# A nanobody against ribosomal protein uL13: design review

The site on the large ribosomal subunit protein uL13, from the Parcubacteria group, posed a problem of mixed chemistry. A binder had to cover a strand edge, a helix bearing both charged and aliphatic side chains, and a largely polar loop, while replacing the hydrogen bonds those surfaces would otherwise make with water. Every structure and binding outcome described here was computed, not measured.

Target sequence: MEHTTIEATGKKIGRLASEIAILLMGKNRPDFARNAIPNIKVKVTNASKISVTSKKMDNEVYKNYSGYPGGLKERPMKKVVADKGMKEVLRIAIKGMLPKNKLRDRMMKNLIISE

Starting nanobody (VHH): QVQLVESGGGLVQAGDSLRLSCAASGRIPSTYAIAWFRQAPGKEREFVAAISWSSGIPYYADSVRGRFTISKDNAKNTVNLRMNSLKSEDTAIYYCAAGTLGYLLNGNGDVPKAYWGQGTQVTVSS

Co-folded model of the target and the binder:
């Protein structure tokens, strides 16, 4: 029920992603449990105004495996931004900081990112 | 050890603005945030806004988003809450708190490791 809104204008993507991941996990709460998802909704506003250096935009690469030998796919950050916007870049960063377990996708459902 | 002192409360009319300040004595750990909570008579304490000390990233409850602005002043070791377009629903005792972001935003603020101020009264009359 309760939403926490984060104003992203001018903030660096790494710091945003790490702090949002902490909230989605419920880390540092007294009642934290690895198999529980906290009852918090996180909304990010103005994701299009997140600060990312041109060096990182050009050089950062996202890797996907198709599940076959030799099936690696690489996408530079600038292409992800062109195709899906800065919100997708932030979403990828946050997801990468969450524990790789069966609850990760459910934690991500508590996150809303607006451009 | 961090000690917090709130100031700037008072009686105002609906539509007015107020600025609350939270002065911290002592060093605020870089992993901490400073948050404002409020408690109206007969109600539970609720989160208002927070700012991460190192990152400066601001966080807002839905009820105050767009009306309140939280900021920090590193030189004065203070956190300010500018409250615009005040409503009678904003009447409460406002408390400043310091602690880790997860403790402050994911809990009820009833955390043994959080540092709390004594509170400042804000009253909004119609």
């Amino acid at each position: 029920m309760e939403h926490t809104t984060i104003e992203a204008t001018g903030k660096k993507i790494g710091r945003l992603a790490s702090e949002i991941a902490i909230l989605l996990m419920g880390k540092n709460r007294p009642d934290f449990a690895r198999n529980a998802i906290p009852n918090i909704k996180v909304k990010v506003t103005n994701a299009s105004k997140i600060s990312v250096t041109s060096k990182k935009m050009d050089n950062e690469v996202y890797k996907n495996y198709s599940g076959y030998p030799g099936g690696l796919k690489e996408r530079p950050m600038k292409k992800v931004v062109a195709d899906k916007g800065m919100k997708e870049v932030l979403r990828i960063a946050i997801k990468g900081m969450l524990p790789k377990n069966k609850l990760r996708d459910r934690m991500m459902k508590n996150l809303i990112i607006s451009e | 050890q961090v000690q917090l002192v709130e100031s700037g409360g008072g009686l105002v009319q609906a539509g007015d603005s107020l600025r609350l300040s939270c002065a911290a004595s002592g060093r605020i750990p870089s992993t901490y945030a400073i948050a404002w909570f409020r408690q109206a008579p007969g109600k539970e304490r609720e989160f208002v806004a927070a700012i991460s000390w190192s990152s400066g990233i601001p966080y807002y409850a839905d009820s105050v988003r767009g009306r309140f602005t939280i900021s920090k002043d590193n030189a004065k070791n203070t956190v300010n809450l500018r409250m615009n377009s005040l409503k009678s629903e904003d009447t409460a005792i406002y408390y400043c708190a310091a602690g880790t972001l997860g403790y402050l935003l994911n809990g009820n603020g009833d955390v043994p490791k959080a540092y709390w101020g004594q509170g400042t009264q804000v009253t909004v009359s119609s």

Residues are numbered sequentially along each chain, not by an antibody scheme. Each mutant was made from, and compared with, the best nanobody so far, called the incumbent.

## CDR3 beside the target's strands

The first mutation, Gly107→Leu, replaced a residue with no stable target contact. The mutant was predicted to bind far less avidly than the incumbent. It had no reliable pose, perhaps because the loop needed glycine's small size or backbone freedom.

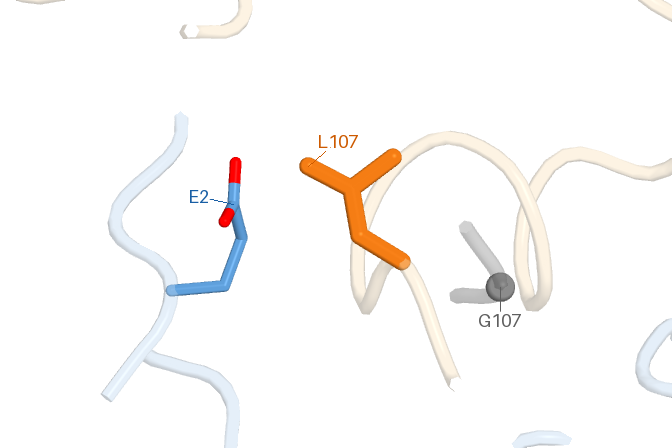
Gly107→Leu near target Glu2, with the old residue gray, the new one orange and the target blue. These views use one predicted model apiece and draw its polar contacts as dashes; the text counts only contacts that most of the models share.

Leu105→Tyr changed a side chain that rested against target Leu23. Its predicted affinity trailed the incumbent's by a wide margin. No convincing complex emerged, suggesting that the ring was too bulky.

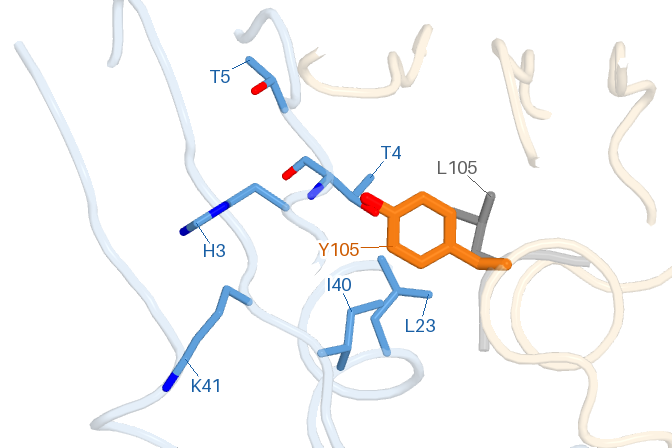
Leu105→Tyr with target Thr4, Leu23 and Ile40.

## CDR2 and CDR3 around the helix

Ser54→Glu altered a CDR2 residue that only grazed target Arg15. Computed affinity was higher, and the mutant became the incumbent. Glu54 formed a salt bridge with Arg15, so added reach and complementary charge probably explained the gain.

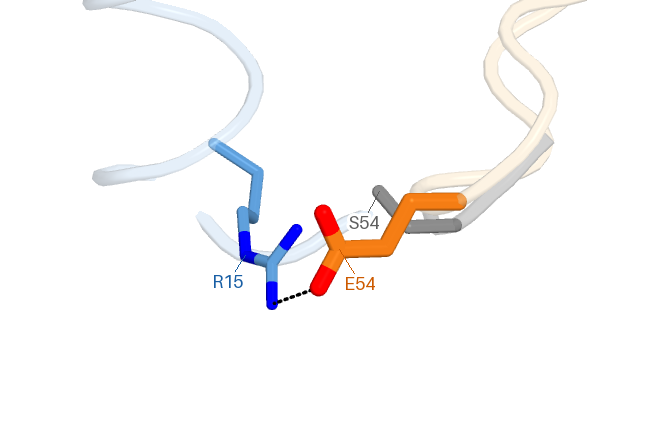
Ser54→Glu with target Arg15.

Ser52→Gln lengthened a side chain that hydrogen-bonded to target Glu19. It was predicted to be highly detrimental to binding. The nanobody could not be placed with confidence; glutamine can donate a hydrogen bond but was probably too long here.

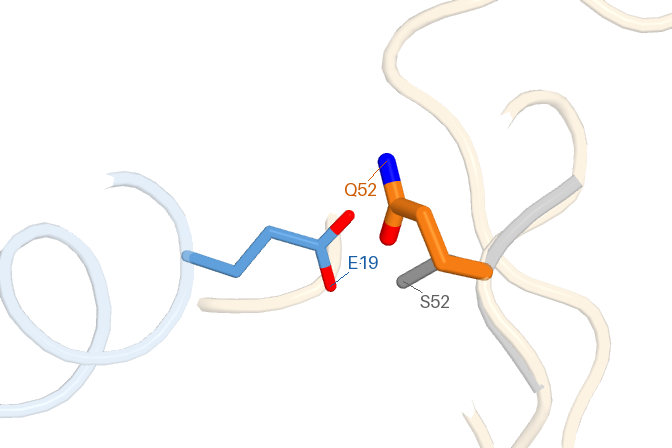
Ser52→Gln with target Glu19.

Thr100→His, in CDR3, replaced a residue that brushed target Asn28. The mutation sharply weakened predicted affinity. No dependable pose remained, and so light an original contact did not explain the loss.

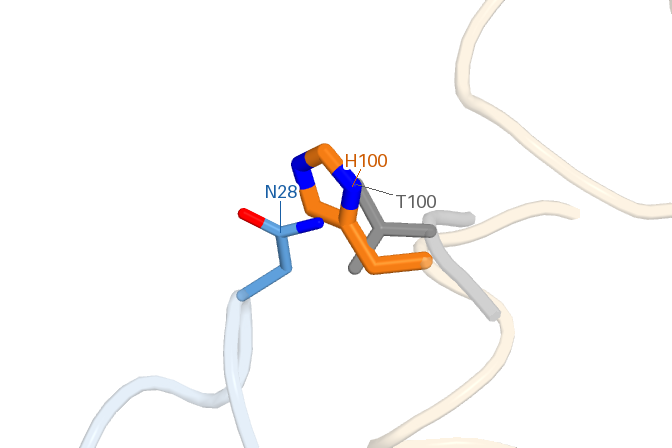
Thr100→His with target Asn28.

Ser52→Asn put a shorter amide in place of the hydroxyl bonded to target Glu19. In models of the complex, the mutant bound far less favorably than the incumbent. Its placement was uncertain, and the two amide results suggested that this spot required serine's compact geometry.

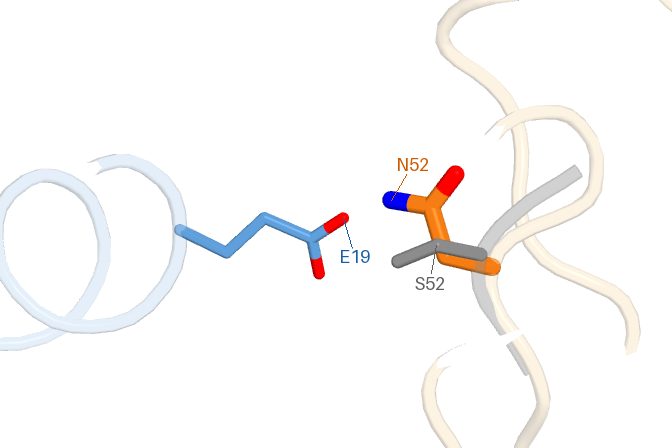
Ser52→Asn with target Glu19.

Leu101→Ile reshaped a CDR3 side chain lying against target Glu19 and Leu23. The mutant was expected to bind more avidly and became the incumbent, keeping Glu54. Ile101 only skimmed those residues, while binder Asn106 gained contact with target Gly26 and binder Tyr103 lost contact with target Arg29. The local contacts did not explain the gain, which may have come from a shift of the loop.

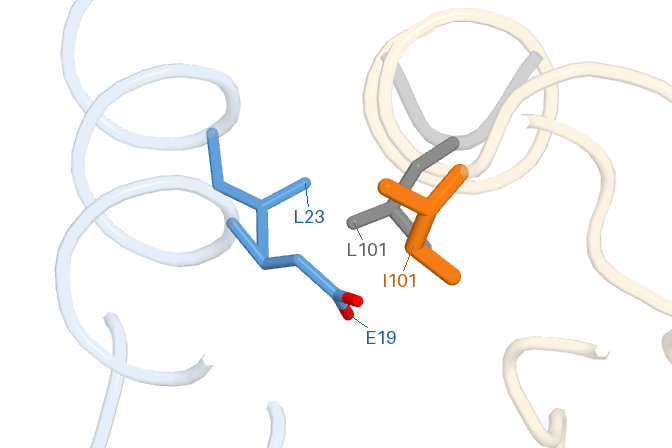
Leu101→Ile with target Glu19 and Leu23.

Tyr59→Leu replaced a CDR2 residue that touched target Thr4, Ile6 and Leu23 and hydrogen-bonded to Glu19. Its computed affinity fell far below the incumbent's. No credible pose was found, plausibly because leucine lacked the reach and hydroxyl to bridge strand and helix.

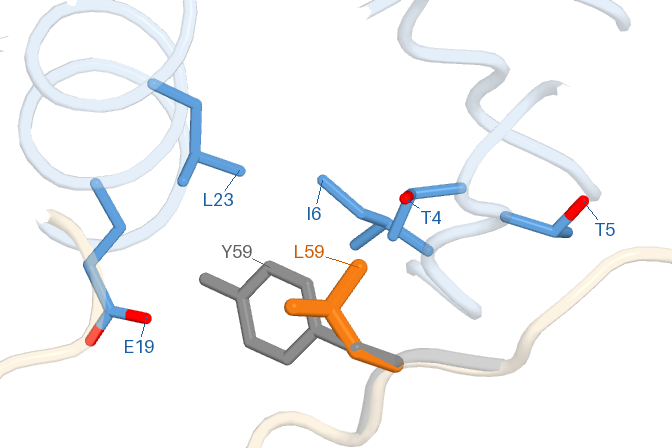
Tyr59→Leu with target Thr4, Ile6, Glu19 and Leu23.

## CDR3 and the target's polar loop

Asn106→Tyr enlarged a residue in contact with target Leu23, Gly26 and Arg29. Predicted affinity was higher, and the mutation joined Glu54 and Ile101 in the incumbent. Tyr106 lay instead against target Pro30 and Asp31. Binder Tyr103 gained a backbone-to-backbone hydrogen bond with target Asn28, binder Leu105 met target Thr4, and the backbone of binder Gly107 bonded to target Glu2. Binder Tyr59 and Asp62 lost their packing against target Thr4 and His3, respectively. Aromatic rings pack well against proline, which may have helped reseat CDR3.

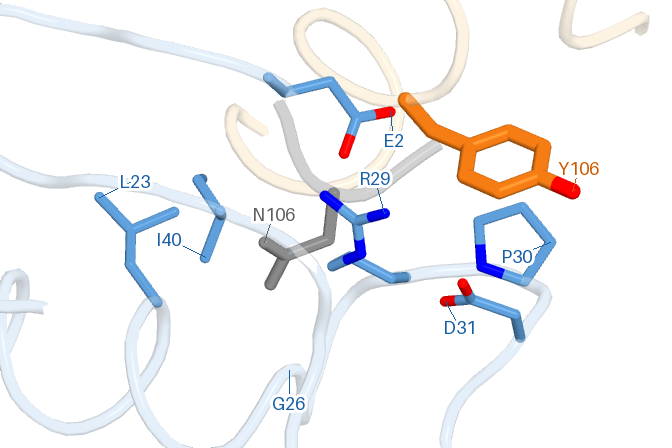
Asn106→Tyr with target Leu23, Gly26, Arg29, Pro30 and Asp31.

Tyr103→Glu changed the residue that lay along target Asn28, Arg29 and Pro30 and bonded to the Asn28 backbone. It was predicted to be very harmful to binding. The complex was left ill defined, suggesting that a negative charge near Arg29 could not replace the ring's packing.

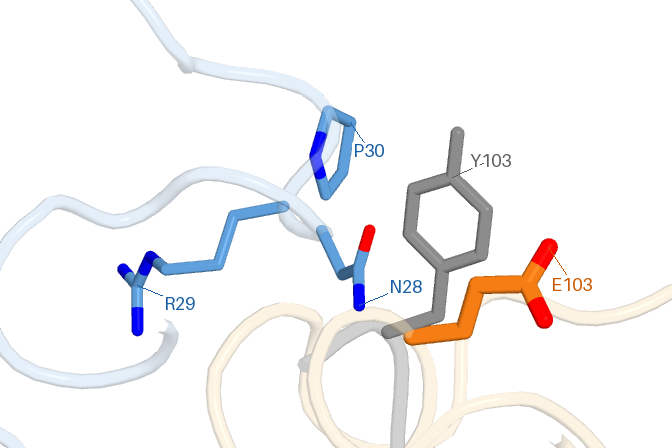
Tyr103→Glu with target Asn28, Arg29 and Pro30.

Gly109→Lys added a charge at a position with no persistent target contact. It weakened predicted affinity, though less severely than the earlier losses. Lys109 found no steady partner either. Binder Gly107 lost its bond to target Glu2, while binder Glu54 regained its salt bridge to target Arg15, which had lapsed in the incumbent. An indirect effect on loop shape was a possible cause.

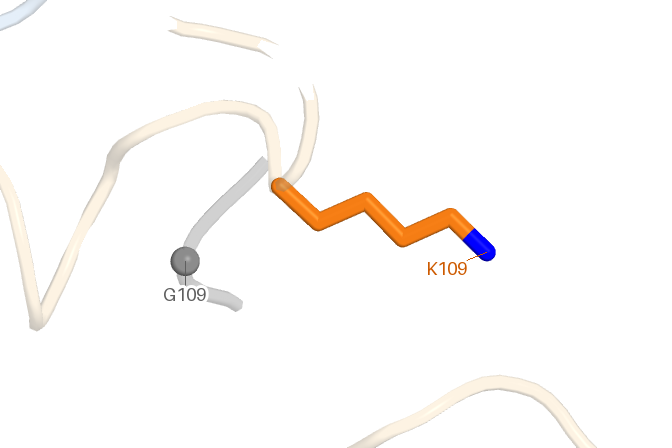
Gly109→Lys, with no target residue near enough to be drawn.

Leu105→Pro replaced the leucine that by then rested on target Thr4. The modelled mutant bound much less favorably than the incumbent. It had no trustworthy pose, possibly because proline reduced the packing surface and constrained the backbone.

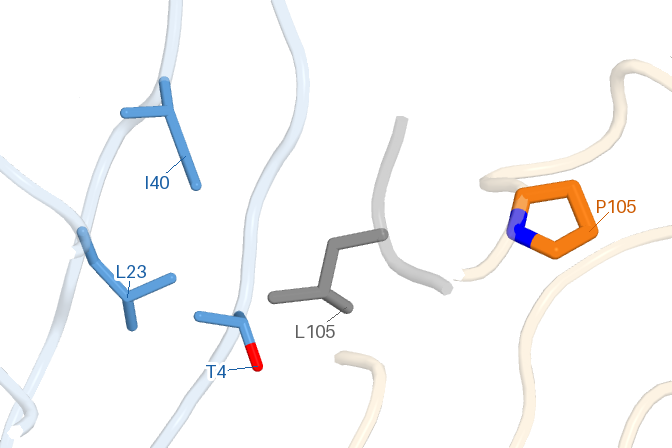
Leu105→Pro with target Thr4, Leu23 and Ile40.

Asp110→Tyr changed another residue without a lasting target contact. The mutant was expected to bind far less avidly than the incumbent. It could not be positioned reliably, and the interface contacts offered no explanation.

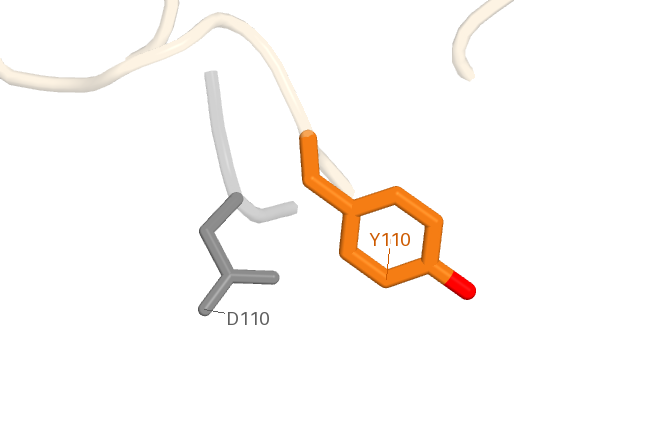
Asp110→Tyr, with no target residue near enough to be drawn.

## Across helix, strand and loop

Ser55→Arg replaced a CDR2 serine that hydrogen-bonded to target Glu19. Its predicted affinity lagged far behind the incumbent's. No clear binding mode remained. Although opposite in charge to Glu19, arginine may have been too large, or repelled by target Arg15.

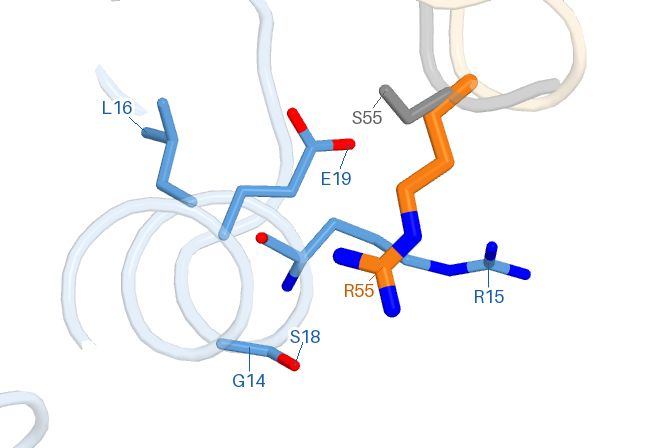
Ser55→Arg with target Arg15, Leu16 and Glu19.

Leu105→Tyr was tried again, now with Tyr106 alongside and the leucine touching target Thr4. Computed affinity was much lower than the incumbent's. The pose was again unresolved, suggesting that the reseated loop still could not accommodate the ring.

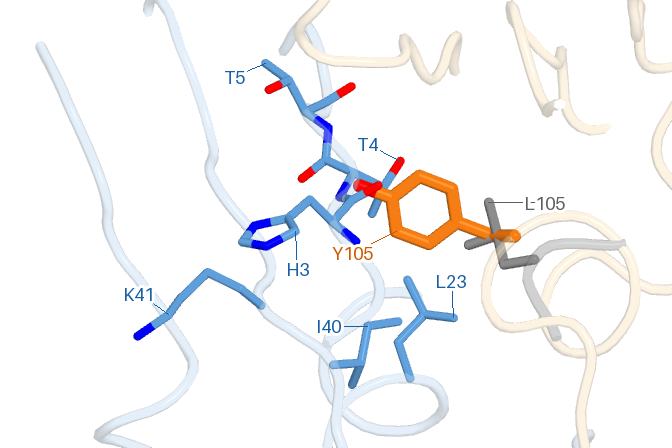
Leu105→Tyr with target Thr4, Leu23 and Ile40.

Tyr103→Ser removed the ring covering target Asn28, Arg29 and Pro30. It was predicted to be strongly detrimental to binding. Ser103 scarcely reached Asn28, binder Tyr106 lost target Pro30 and Asp31, and binder Gly107 lost its bond to target Glu2. Together with the glutamate result, this suggested that the ring both packed on the target and supported its CDR3 neighbors.

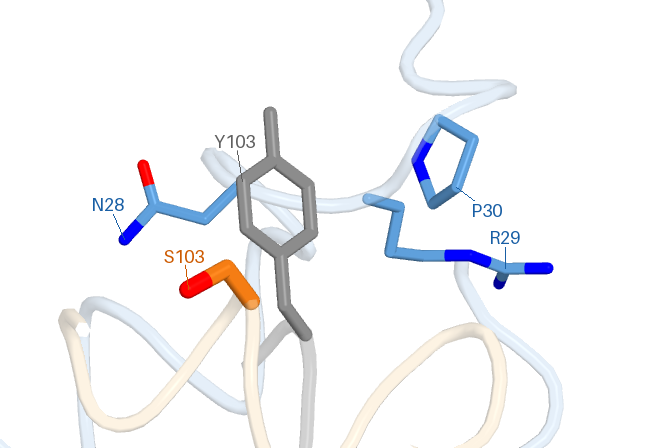
Tyr103→Ser with target Asn28, Arg29 and Pro30.

Tyr59→Leu was also repeated, with the tyrosine now touching target Ile6 and still bonded to Glu19. It greatly weakened predicted affinity. Again no reliable complex was obtained, consistent with a need for the ring, the hydroxyl or both.

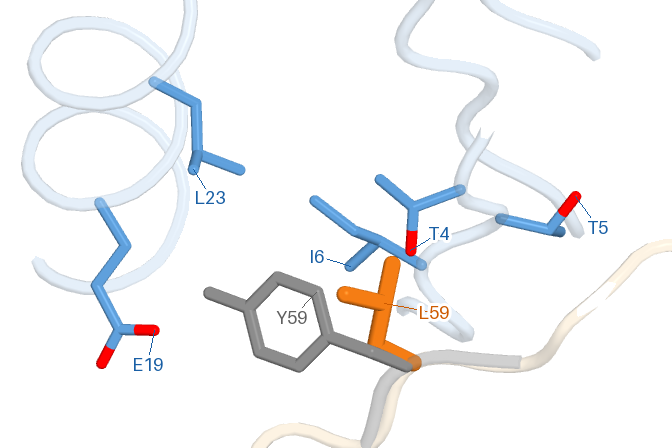
Tyr59→Leu with target Thr4, Ile6, Glu19 and Leu23.

## The whole interface

The best design was Ser54→Glu/Leu101→Ile/Asn106→Tyr. It was predicted to bind far better than the starting nanobody, although confidence in its modelled interface was only moderate.

Final sequence: QVQLVESGGGLVQAGDSLRLSCAASGRIPSTYAIAWFRQAPGKEREFVAAISWESGIPYYADSVRGRFTISKDNAKNTVNLRMNSLKSEDTAIYYCAAGTIGYLLYGNGDVPKAYWGQGTQVTVSS

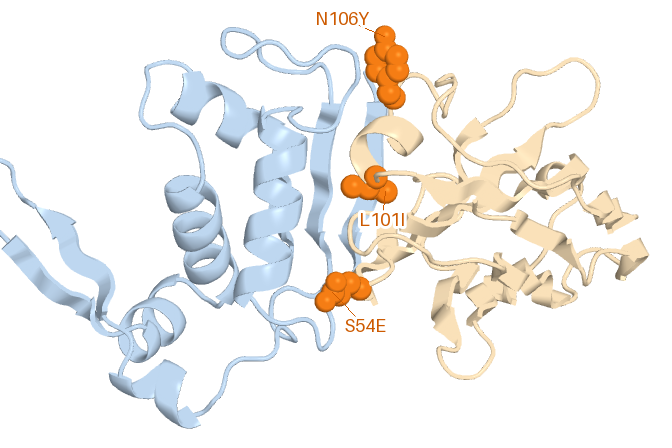
The final complex, with the target pale blue, the binder pale orange and the side chains of Ser54→Glu/Leu101→Ile/Asn106→Tyr as orange spheres.

At the helix, the predictions favored hydroxyls around target Glu19, supplied by the binder's compact Ser52 and Ser55 and its aromatic Tyr59. Glutamate was favored at binder position 54, though its salt bridge was absent from the final model. Binder Ile57 covered target Lys11, Arg15, Leu16 and Glu19, and the backbones of binder Pro58 and Tyr60 paired with target Glu7 and Thr5, but those positions went untested.

In CDR3, the predictions favored tyrosines at 103 and 106 against the target loop around Pro30, isoleucine at 101 and leucine at 105. They disfavored larger polar replacements for Ser52 or Ser55, loss of the ring at 59 or 103, and tyrosine or proline at 105. They also disfavored the bulkier residues tried at binder positions 100, 107, 109 and 110, where sparse target contact did not mean freedom to mutate.